The target, probable endolytic peptidoglycan transglycosylase RlpA from Bacteroidota (possibly one domain of it), had this sequence: MRLMILTTCIVLSGMCANAQSSKAIKLVDDFKKGIASFYHDKFEGRKTATGEVFDNDKYTAACNTLKLGSYVKVTNTSNGEVVYVRINDRMAKSNNRLIDLASVAAKKLRFQEKGVAKVKVEVVDVEEGKFGIMAQNGKLTPERKNEL
The binder, a 71-residue minibinder, started from this sequence: DEEERKRRIRRKAILTAQIIIFDVEQDFKKGDEEKVKKEALKKLKKYMDELKKQGKKEQYDGAKEVYEDVL

Co-folded model of the target and the binder:
Amino acid sequence: MRLMILTTCIVLSGMCANAQSSKAIKLVDDFKKGIASFYHDKFEGRKTATGEVFDNDKYTAACNTLKLGSYVKVTNTSNGEVVYVRINDRMAKSNNRLIDLASVAAKKLRFQEKGVAKVKVEVVDVEEGKFGIMAQNGKLTPERKNEL
Amino acid sequence: DEEERKRRIRRKAILTAQIIIFDVEQDFKKGDEEKVKKEALKKLKKYMDELKKQGKKEQYDGAKEVYEDVL
């Protein structure tokens, strides 16, 4: 039994387990450290790199080094706070920050007053990322989340 | 053990239904709440109909719970 997140893939997985277990799992486990900031309010309503409309109340972020559509867990290393976001945008190439967060995510990490934070960013499975964001939005009860 | 298995099956369908709503929400902007509701109900109904055709009663009941919460 590989990962609980991947248990649904077992039904399909006889031959696919080899390809699935090799490189994709290793790449997902990598993490990056750097500086996080957050979008200025004036960006509300502008289109992101994916063509979505930027919304400070959605858990999304800009990052230049991760694939658009990736889900990540962001940890504020100073206080241990955690937030899940989806990468849906890019930053200017001259920007030396690792990630720019929607304001709701910066609030959850408790760094809005400082403007920036040192963070760890980990790519997570799509299901973990979706569940994390749903829980942050109050859409999952603890009982339902824990039964997976 | 049987009851635990049924609860697990039902809860997985509830989570699947909730993911359907989440995915719909990503495609819309602020102010589109009624469009989101309409599209979510449509996709949830399709999921429920598929479950019903397959005789998956526990999953159907779970998805229906989510459908009714959206109404």

RlpA proteins are bacterial enzymes that act on the peptidoglycan of the cell wall. Residues are numbered sequentially along each chain. Both the complexes and the binding outcomes described here were computed with models; nothing was measured.

The site on the target combined two helical stretches, around Lys130 to Met134 and Glu143 to Glu147, with strand residues Glu52, Val53, Tyr71 and Arg86 and an acidic loop containing Glu44, Asp55 and Asp57. The binder met it with its first helix and the loop that followed. In the starting design, binder Phe22 sat in the middle, against the target's Tyr71, Lys130, Ile133 and Met134. Binder Leu15 and Ile19 lay against the target's Phe131, and Asp23 formed a salt bridge with its Lys130. Towards one end of the helix, binder Arg11 paired with the target's Glu147; at the other, Lys30 reached Glu44, Asp55 and Asp57.

The first mutant carried L15A, D23Y and K29L. The model output was strongly impaired binding to the target, so the starting design remained the running best. Leu15 had covered the target's Phe131 and Leu148, Asp23 had paired with Lys130, and Lys29 had rested on Val53. The mutant could not be placed reliably, so its new contacts are unknown. Losing the negative charge opposite Lys130 and trimming Leu15 to a small alanine may both have hurt, but the trial could not separate them.

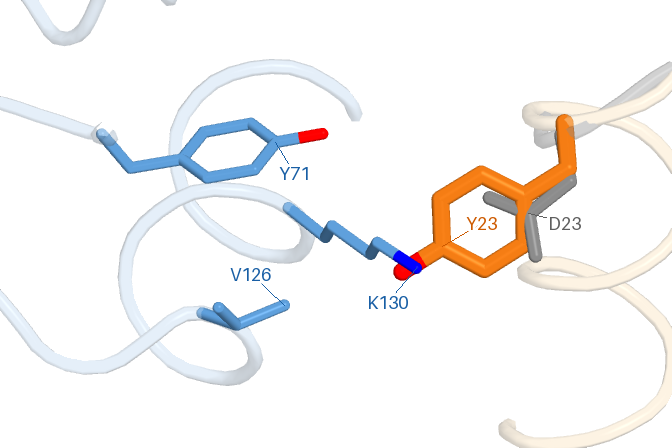
Close-up of D23Y laid onto the earlier design's pose, with the old side chain gray, the new one orange, and the target's Tyr71, Val126 and Lys130 blue. In every panel, a dashed line is a polar contact in that particular model; the description keeps to bonds found in a majority of the models.

Next came L15M, I19V, F22D and D23Y together, again on the starting design. This mutant showed much reduced predicted binding to the target and was not carried forward. Here too the model gave no dependable placement. F22D replaced a large aromatic ring with a small charged group where the binder had been pressed against Tyr71, Ile133 and Met134 of the target, which plausibly cost nonpolar contact. The other three mutations came along with it, so the loss cannot be pinned on any one of them.

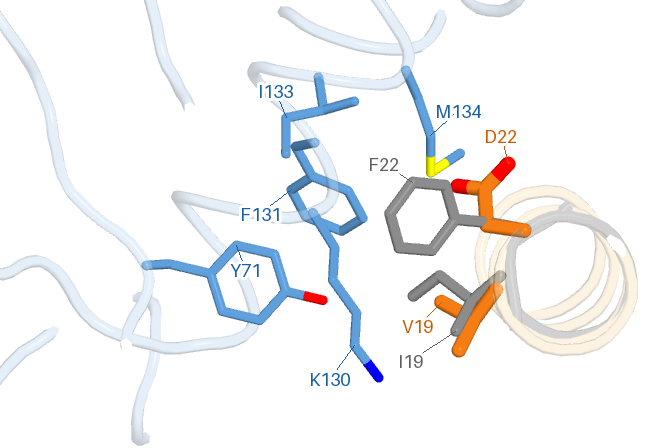
Close-up of F22D and I19V laid onto the earlier design's pose, with the target's Tyr71, Lys130, Phe131, Ile133 and Met134.

The third mutant combined K12R, Q18L, K29S and D69E. From the predictions, it seems to bind the target more strongly than the running best, and it took over that place. Residue 12, which had made no steady contact, now formed a salt bridge with the target's Glu127, and residue 69, on the binder's third helix, formed one with Arg144. Leu18 and Ser29 made only marginal contacts. The pose also shifted, and Arg11 gave up its salt bridge with Glu147. The two new charge pairs probably helped, though no single mutation can be credited.

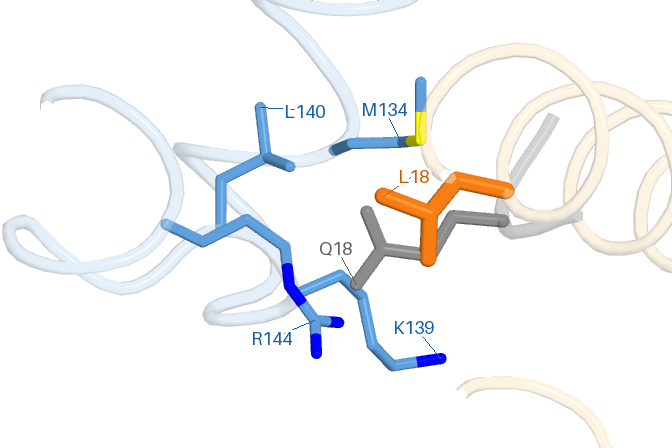
Close-up of Q18L, with the target's Met134, Lys139, Leu140 and Arg144.

On that background, L15M, F28A, E65Y and E69S were made together. With these mutations, predicted contact with the target should persist about unchanged, and the running best was kept. Met15 still covered the target's Phe131 but traded Leu148 for Glu127. Residue 28 kept its hydrogen bond to Lys58, which came from the binder's backbone and so did not need the phenylalanine ring. Tyr65 and Ser69 gave up salt bridges with Arg144, Tyr65 resting on Glu147 instead and Ser69 keeping a hydrogen bond to Arg144. The replacement contacts may have roughly offset the lost ones.

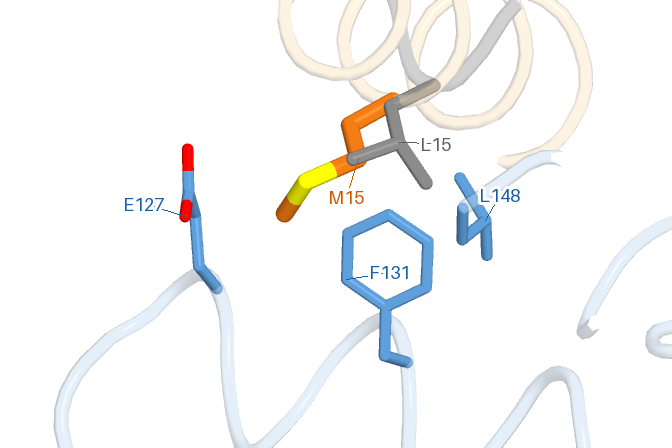
Close-up of L15M, with the target's Glu127, Phe131 and Leu148.

F22Y was then tested alone. Versus the running best, this mutant was probably the weaker binder, by prediction, and it was set aside. Tyr22 kept all of Phe22's contacts, with Tyr71, Lys130, Ile133 and Met134 of the target, and added a hydrogen bond to Tyr71. On contacts alone it looked at least as good; the pose shifted, but the listed contacts do not explain the loss.

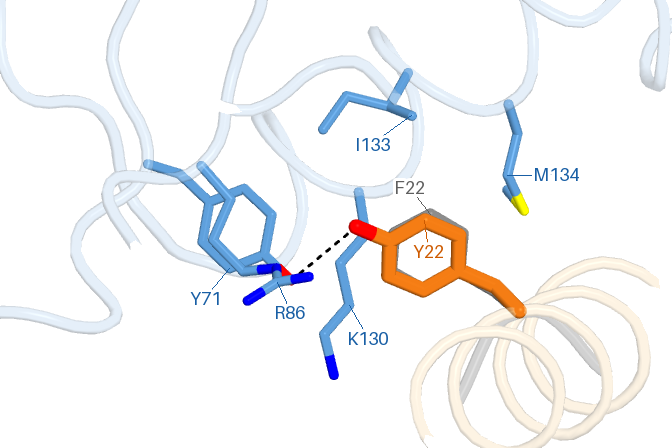
Close-up of F22Y, with the target's Tyr71, Arg86, Lys130, Ile133 and Met134.

The following mutant held I14Q, F22W and E69D. It was predicted binding to the target that was assessed, and the mutant bound much less strongly than the running best, which stayed in place. Before the change, Ile14 lay against the target's Arg144, Phe22 filled the central patch, and Glu69 paired with Arg144. No trustworthy pose came back, so the fate of those contacts is unknown. Tryptophan is bulkier than phenylalanine and may have fitted poorly, but the other two mutations could equally have contributed.

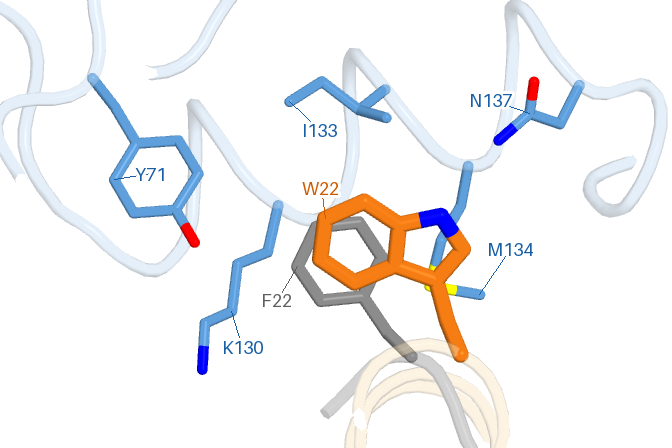
Close-up of F22W, with the target's Tyr71, Lys130, Ile133, Met134 and Asn137.

R11L and F22Y were made together next. The model output for this pair was improved binding to the target, and the mutant became the running best. Leu11 still rested on the target's Glu147, as Arg11 had, and Tyr22 again held the central patch with its hydrogen bond to Tyr71. Binder Glu25 lost its salt bridge with the target's Lys139. Since F22Y alone had been predicted to weaken binding, R11L, or its combination with Tyr22, probably made the difference; R11L was never tried by itself.

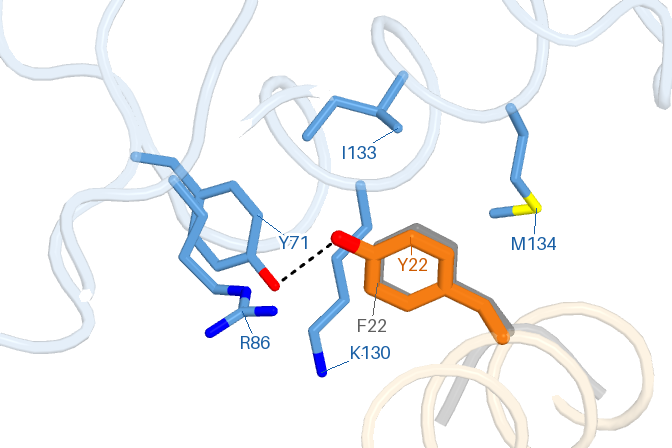
Close-up of F22Y, with the target's Tyr71, Arg86, Lys130, Ile133 and Met134.

Q26E and E65R were then introduced. This mutant showed much reduced predicted binding to the target, and the running best was unchanged. Gln26 had formed a hydrogen bond with the target's Arg86, and Glu65 a salt bridge with Arg144. The pose was not reliable enough to show what replaced them. E65R swapped an acid for a base near a target arginine, so repulsion is a reasonable suspicion, but Q26E was not separated from it.

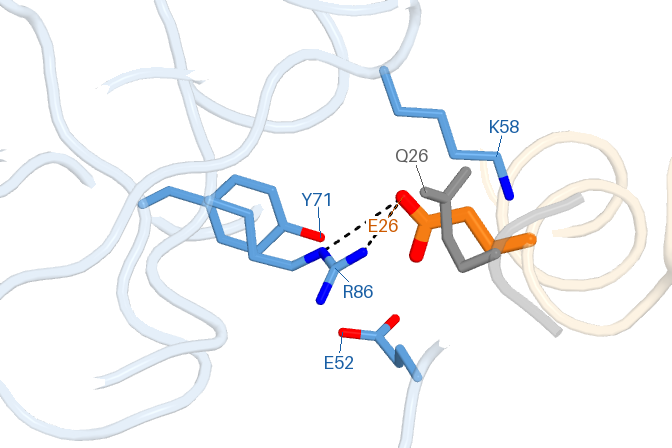
Close-up of Q26E, with the target's Glu52, Lys58, Tyr71 and Arg86.

L11K was made alone. It seems, from the predictions, that this mutant binds the target much less strongly than the running best, so Leu11 stayed. Lys11 still lay against the target's Glu147 and its side chain gained a hydrogen bond to that residue's backbone. Elsewhere, though, Ile19 lost Phe131, and Lys30 lost its salt bridges with Glu44 and Asp55. Those distant losses, rather than anything at position 11 itself, may account for the drop.

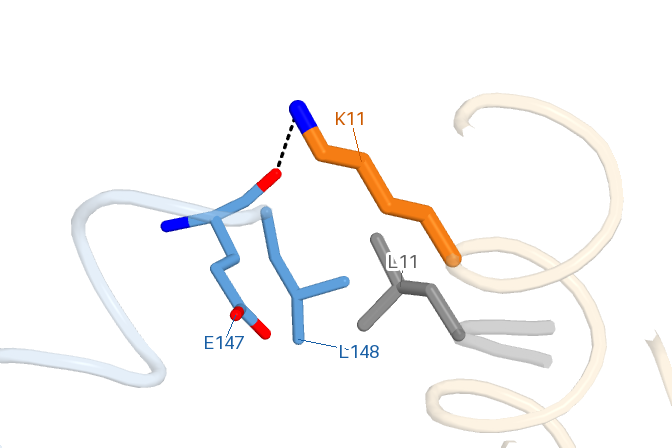
Close-up of L11K, with the target's Glu147 and Leu148.

F28Y, also alone, came next. With it applied, predicted contact with the target should strengthen, and the mutant became the running best. The backbone of residue 28 kept its hydrogen bond to the target's Lys58, while the tyrosine side chain itself touched nothing on the target. The gains were elsewhere: binder Leu15 now also met Glu147, and Ile19 met Lys130 and Met134. The benefit was therefore probably indirect, and the contacts do not show how it arose.

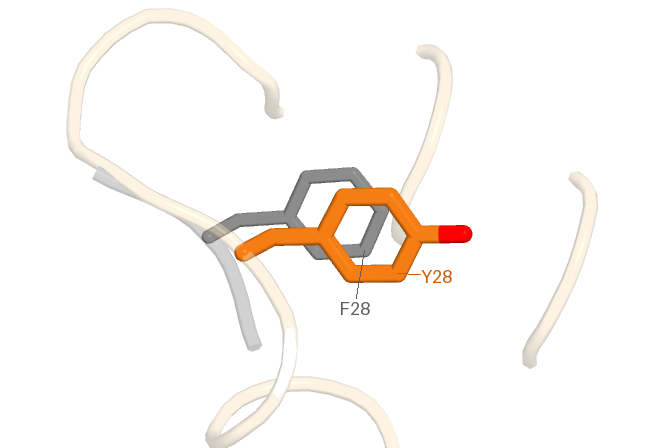
Close-up of F28Y, where no target residue is close enough to be drawn.

R12L, Y22L, D23F and E69L followed as one mutant. Versus the running best, it was probably much the weaker binder, by prediction, and was not kept. The residues replaced had formed salt bridges with the target's Glu127 (Arg12), Lys130 (Asp23) and Arg144 (Glu69), plus Tyr22's hydrogen bond to Tyr71. No dependable pose was obtained, but nonpolar side chains cannot form salt bridges, and losing three at once is a likely reason.

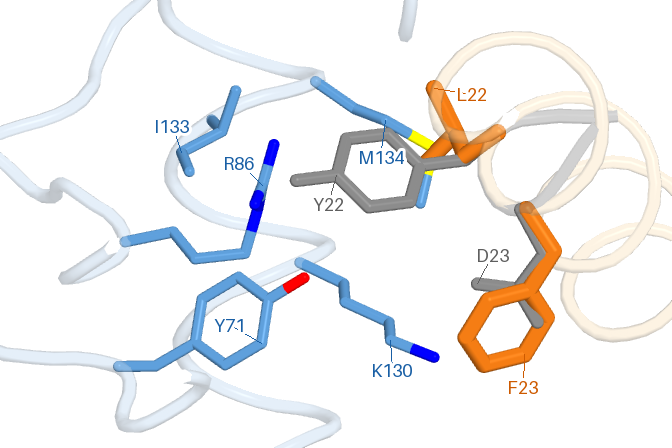
Close-up of Y22L and D23F laid onto the earlier design's pose, with the target's Tyr71, Arg86, Lys130, Ile133 and Met134.

Then I14N, E25Y and E65Q were combined. Predicted binding to the target was again what was assessed, and the mutant bound much less strongly than the running best, which stood. Asn14 did gain a hydrogen bond to the target's Arg144. Against that, Tyr25 lost the salt bridge with Lys139, Gln65 lost the one with Arg144, and Tyr22 let go of Tyr71. Giving up two acids that faced basic target residues probably outweighed the one new hydrogen bond.

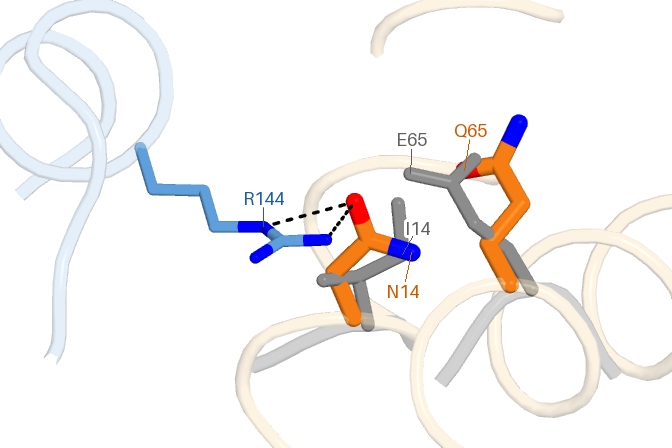
Close-up of I14N and E65Q, with the target's Arg144.

The next mutant carried I19L, Y22R, K30Y and E69S. The model output was strongly impaired binding to the target, and nothing was carried forward. Ile19 had lain against the target's Lys130, Phe131 and Met134, and Lys30 had paired with Glu44, Asp55 and Asp57. The new pose was unreliable. Y22R put a positive charge beside Lys130 in place of an aromatic ring, and K30Y removed one that faced acids; either could have hurt.

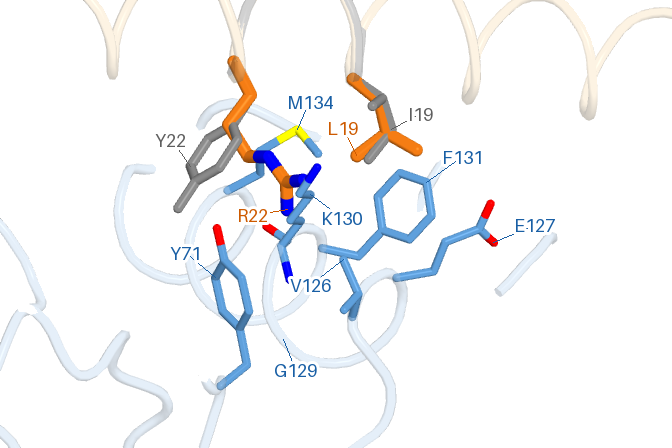
Close-up of Y22R and I19L laid onto the earlier design's pose, with the target's Tyr71, Val126, Glu127, Gly129, Lys130, Phe131 and Met134.

I19N and V66A were tested together. This mutant showed much reduced predicted binding to the target, and the running best held. Asn19 only grazed Lys130 and Met134 and no longer reached Phe131, while Ala66 lost a slight contact with Arg144. Arg12 gained a salt bridge with Glu147, which evidently did not compensate. A polar side chain probably suited the surface around Phe131 poorly, though V66A was not tested apart.

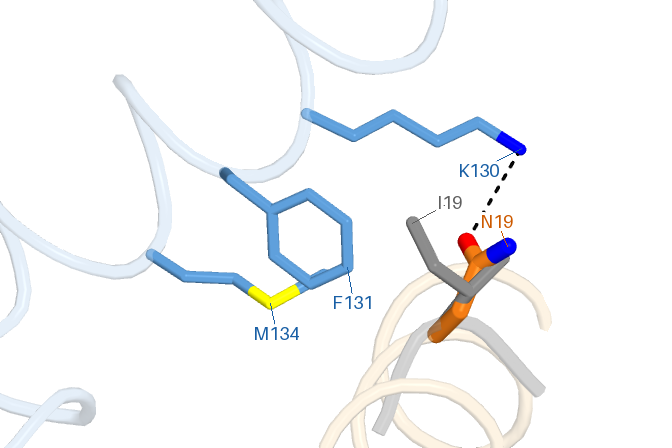
Close-up of I19N, with the target's Lys130, Phe131 and Met134.

I14E, Q26R and K30R were made together. It seems, from the predictions, that this mutant binds the target more strongly than the running best, and it took that place. Glu14 still covered the target's Arg144 and now formed a salt bridge with it, while Glu65 lost its own. Arg30 kept all three acidic partners. Arg26 lay against Arg86 despite the like charges of Arg86 and Lys130 nearby. The new acid opposite Arg144 is a plausible contributor, but the three mutations were not separated.

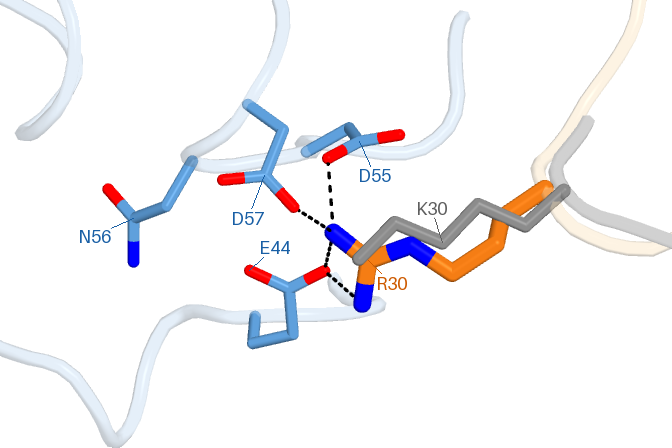
Close-up of K30R, with the target's Glu44, Asp55, Asn56 and Asp57.

D23Y was then made on its own. With it applied, predicted contact with the target should weaken greatly, so Asp23 was retained. Asp23 had formed a salt bridge with the target's Lys130. The mutant's pose was unreliable, but tyrosine carries no negative charge to offer that lysine, which is the likeliest reason.

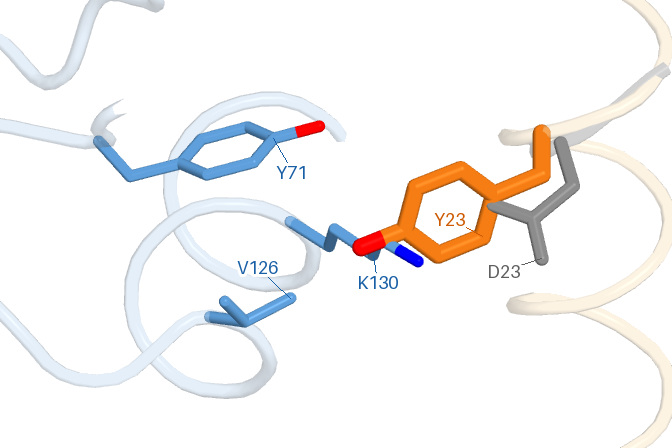
Close-up of D23Y laid onto the earlier design's pose, with the target's Tyr71, Val126 and Lys130.

The overall best was therefore the mutant that brought in I14E, Q26R and K30R, predicted to bind far better than the starting design: DEEERKRRIRLRAELTALIIIYDVERDYSRGDEEKVKKEALKKLKKYMDELKKQGKKEQYDGAKEVYEEVL

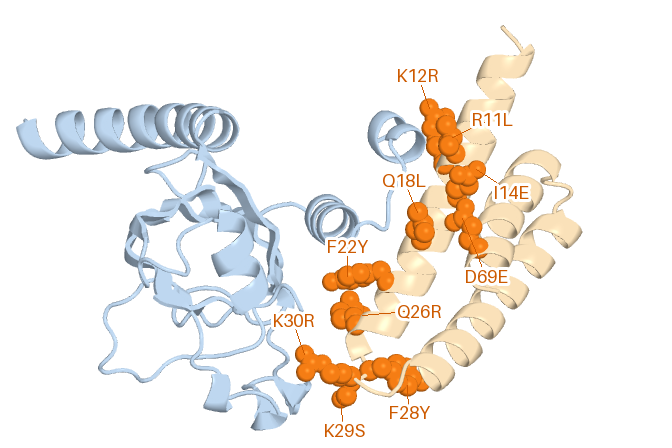
The whole final complex, with the target pale blue, the binder pale orange, and the side chains that differ from the start shown as orange spheres.

Taken together, the predictions favor a binder whose first helix sets nonpolar and aromatic side chains against the target's Phe131, Ile133 and Met134, with charges matched around them. Position 23 gave the clearest lesson: keep an acid there for Lys130, since D23Y alone was costly. Position 22 favored an aromatic ring, phenylalanine or tyrosine depending on the background; aspartate, leucine, arginine and tryptophan all appeared in losing mutants, though always in company. Leucine at 15 and isoleucine at 19 are the safer choices, with methionine at 15 tolerated once. At 11, leucine was preferred to lysine. Acids at 14 and 69 suit Arg144, and a base at 30 suits the acidic loop, although these rest on combined mutations. Tyrosine at 28 helped without touching the target. What to avoid, on this evidence, is removing charges that already have partners or putting polar groups against the nonpolar patch. An added hydrogen bond was no guarantee of a better prediction.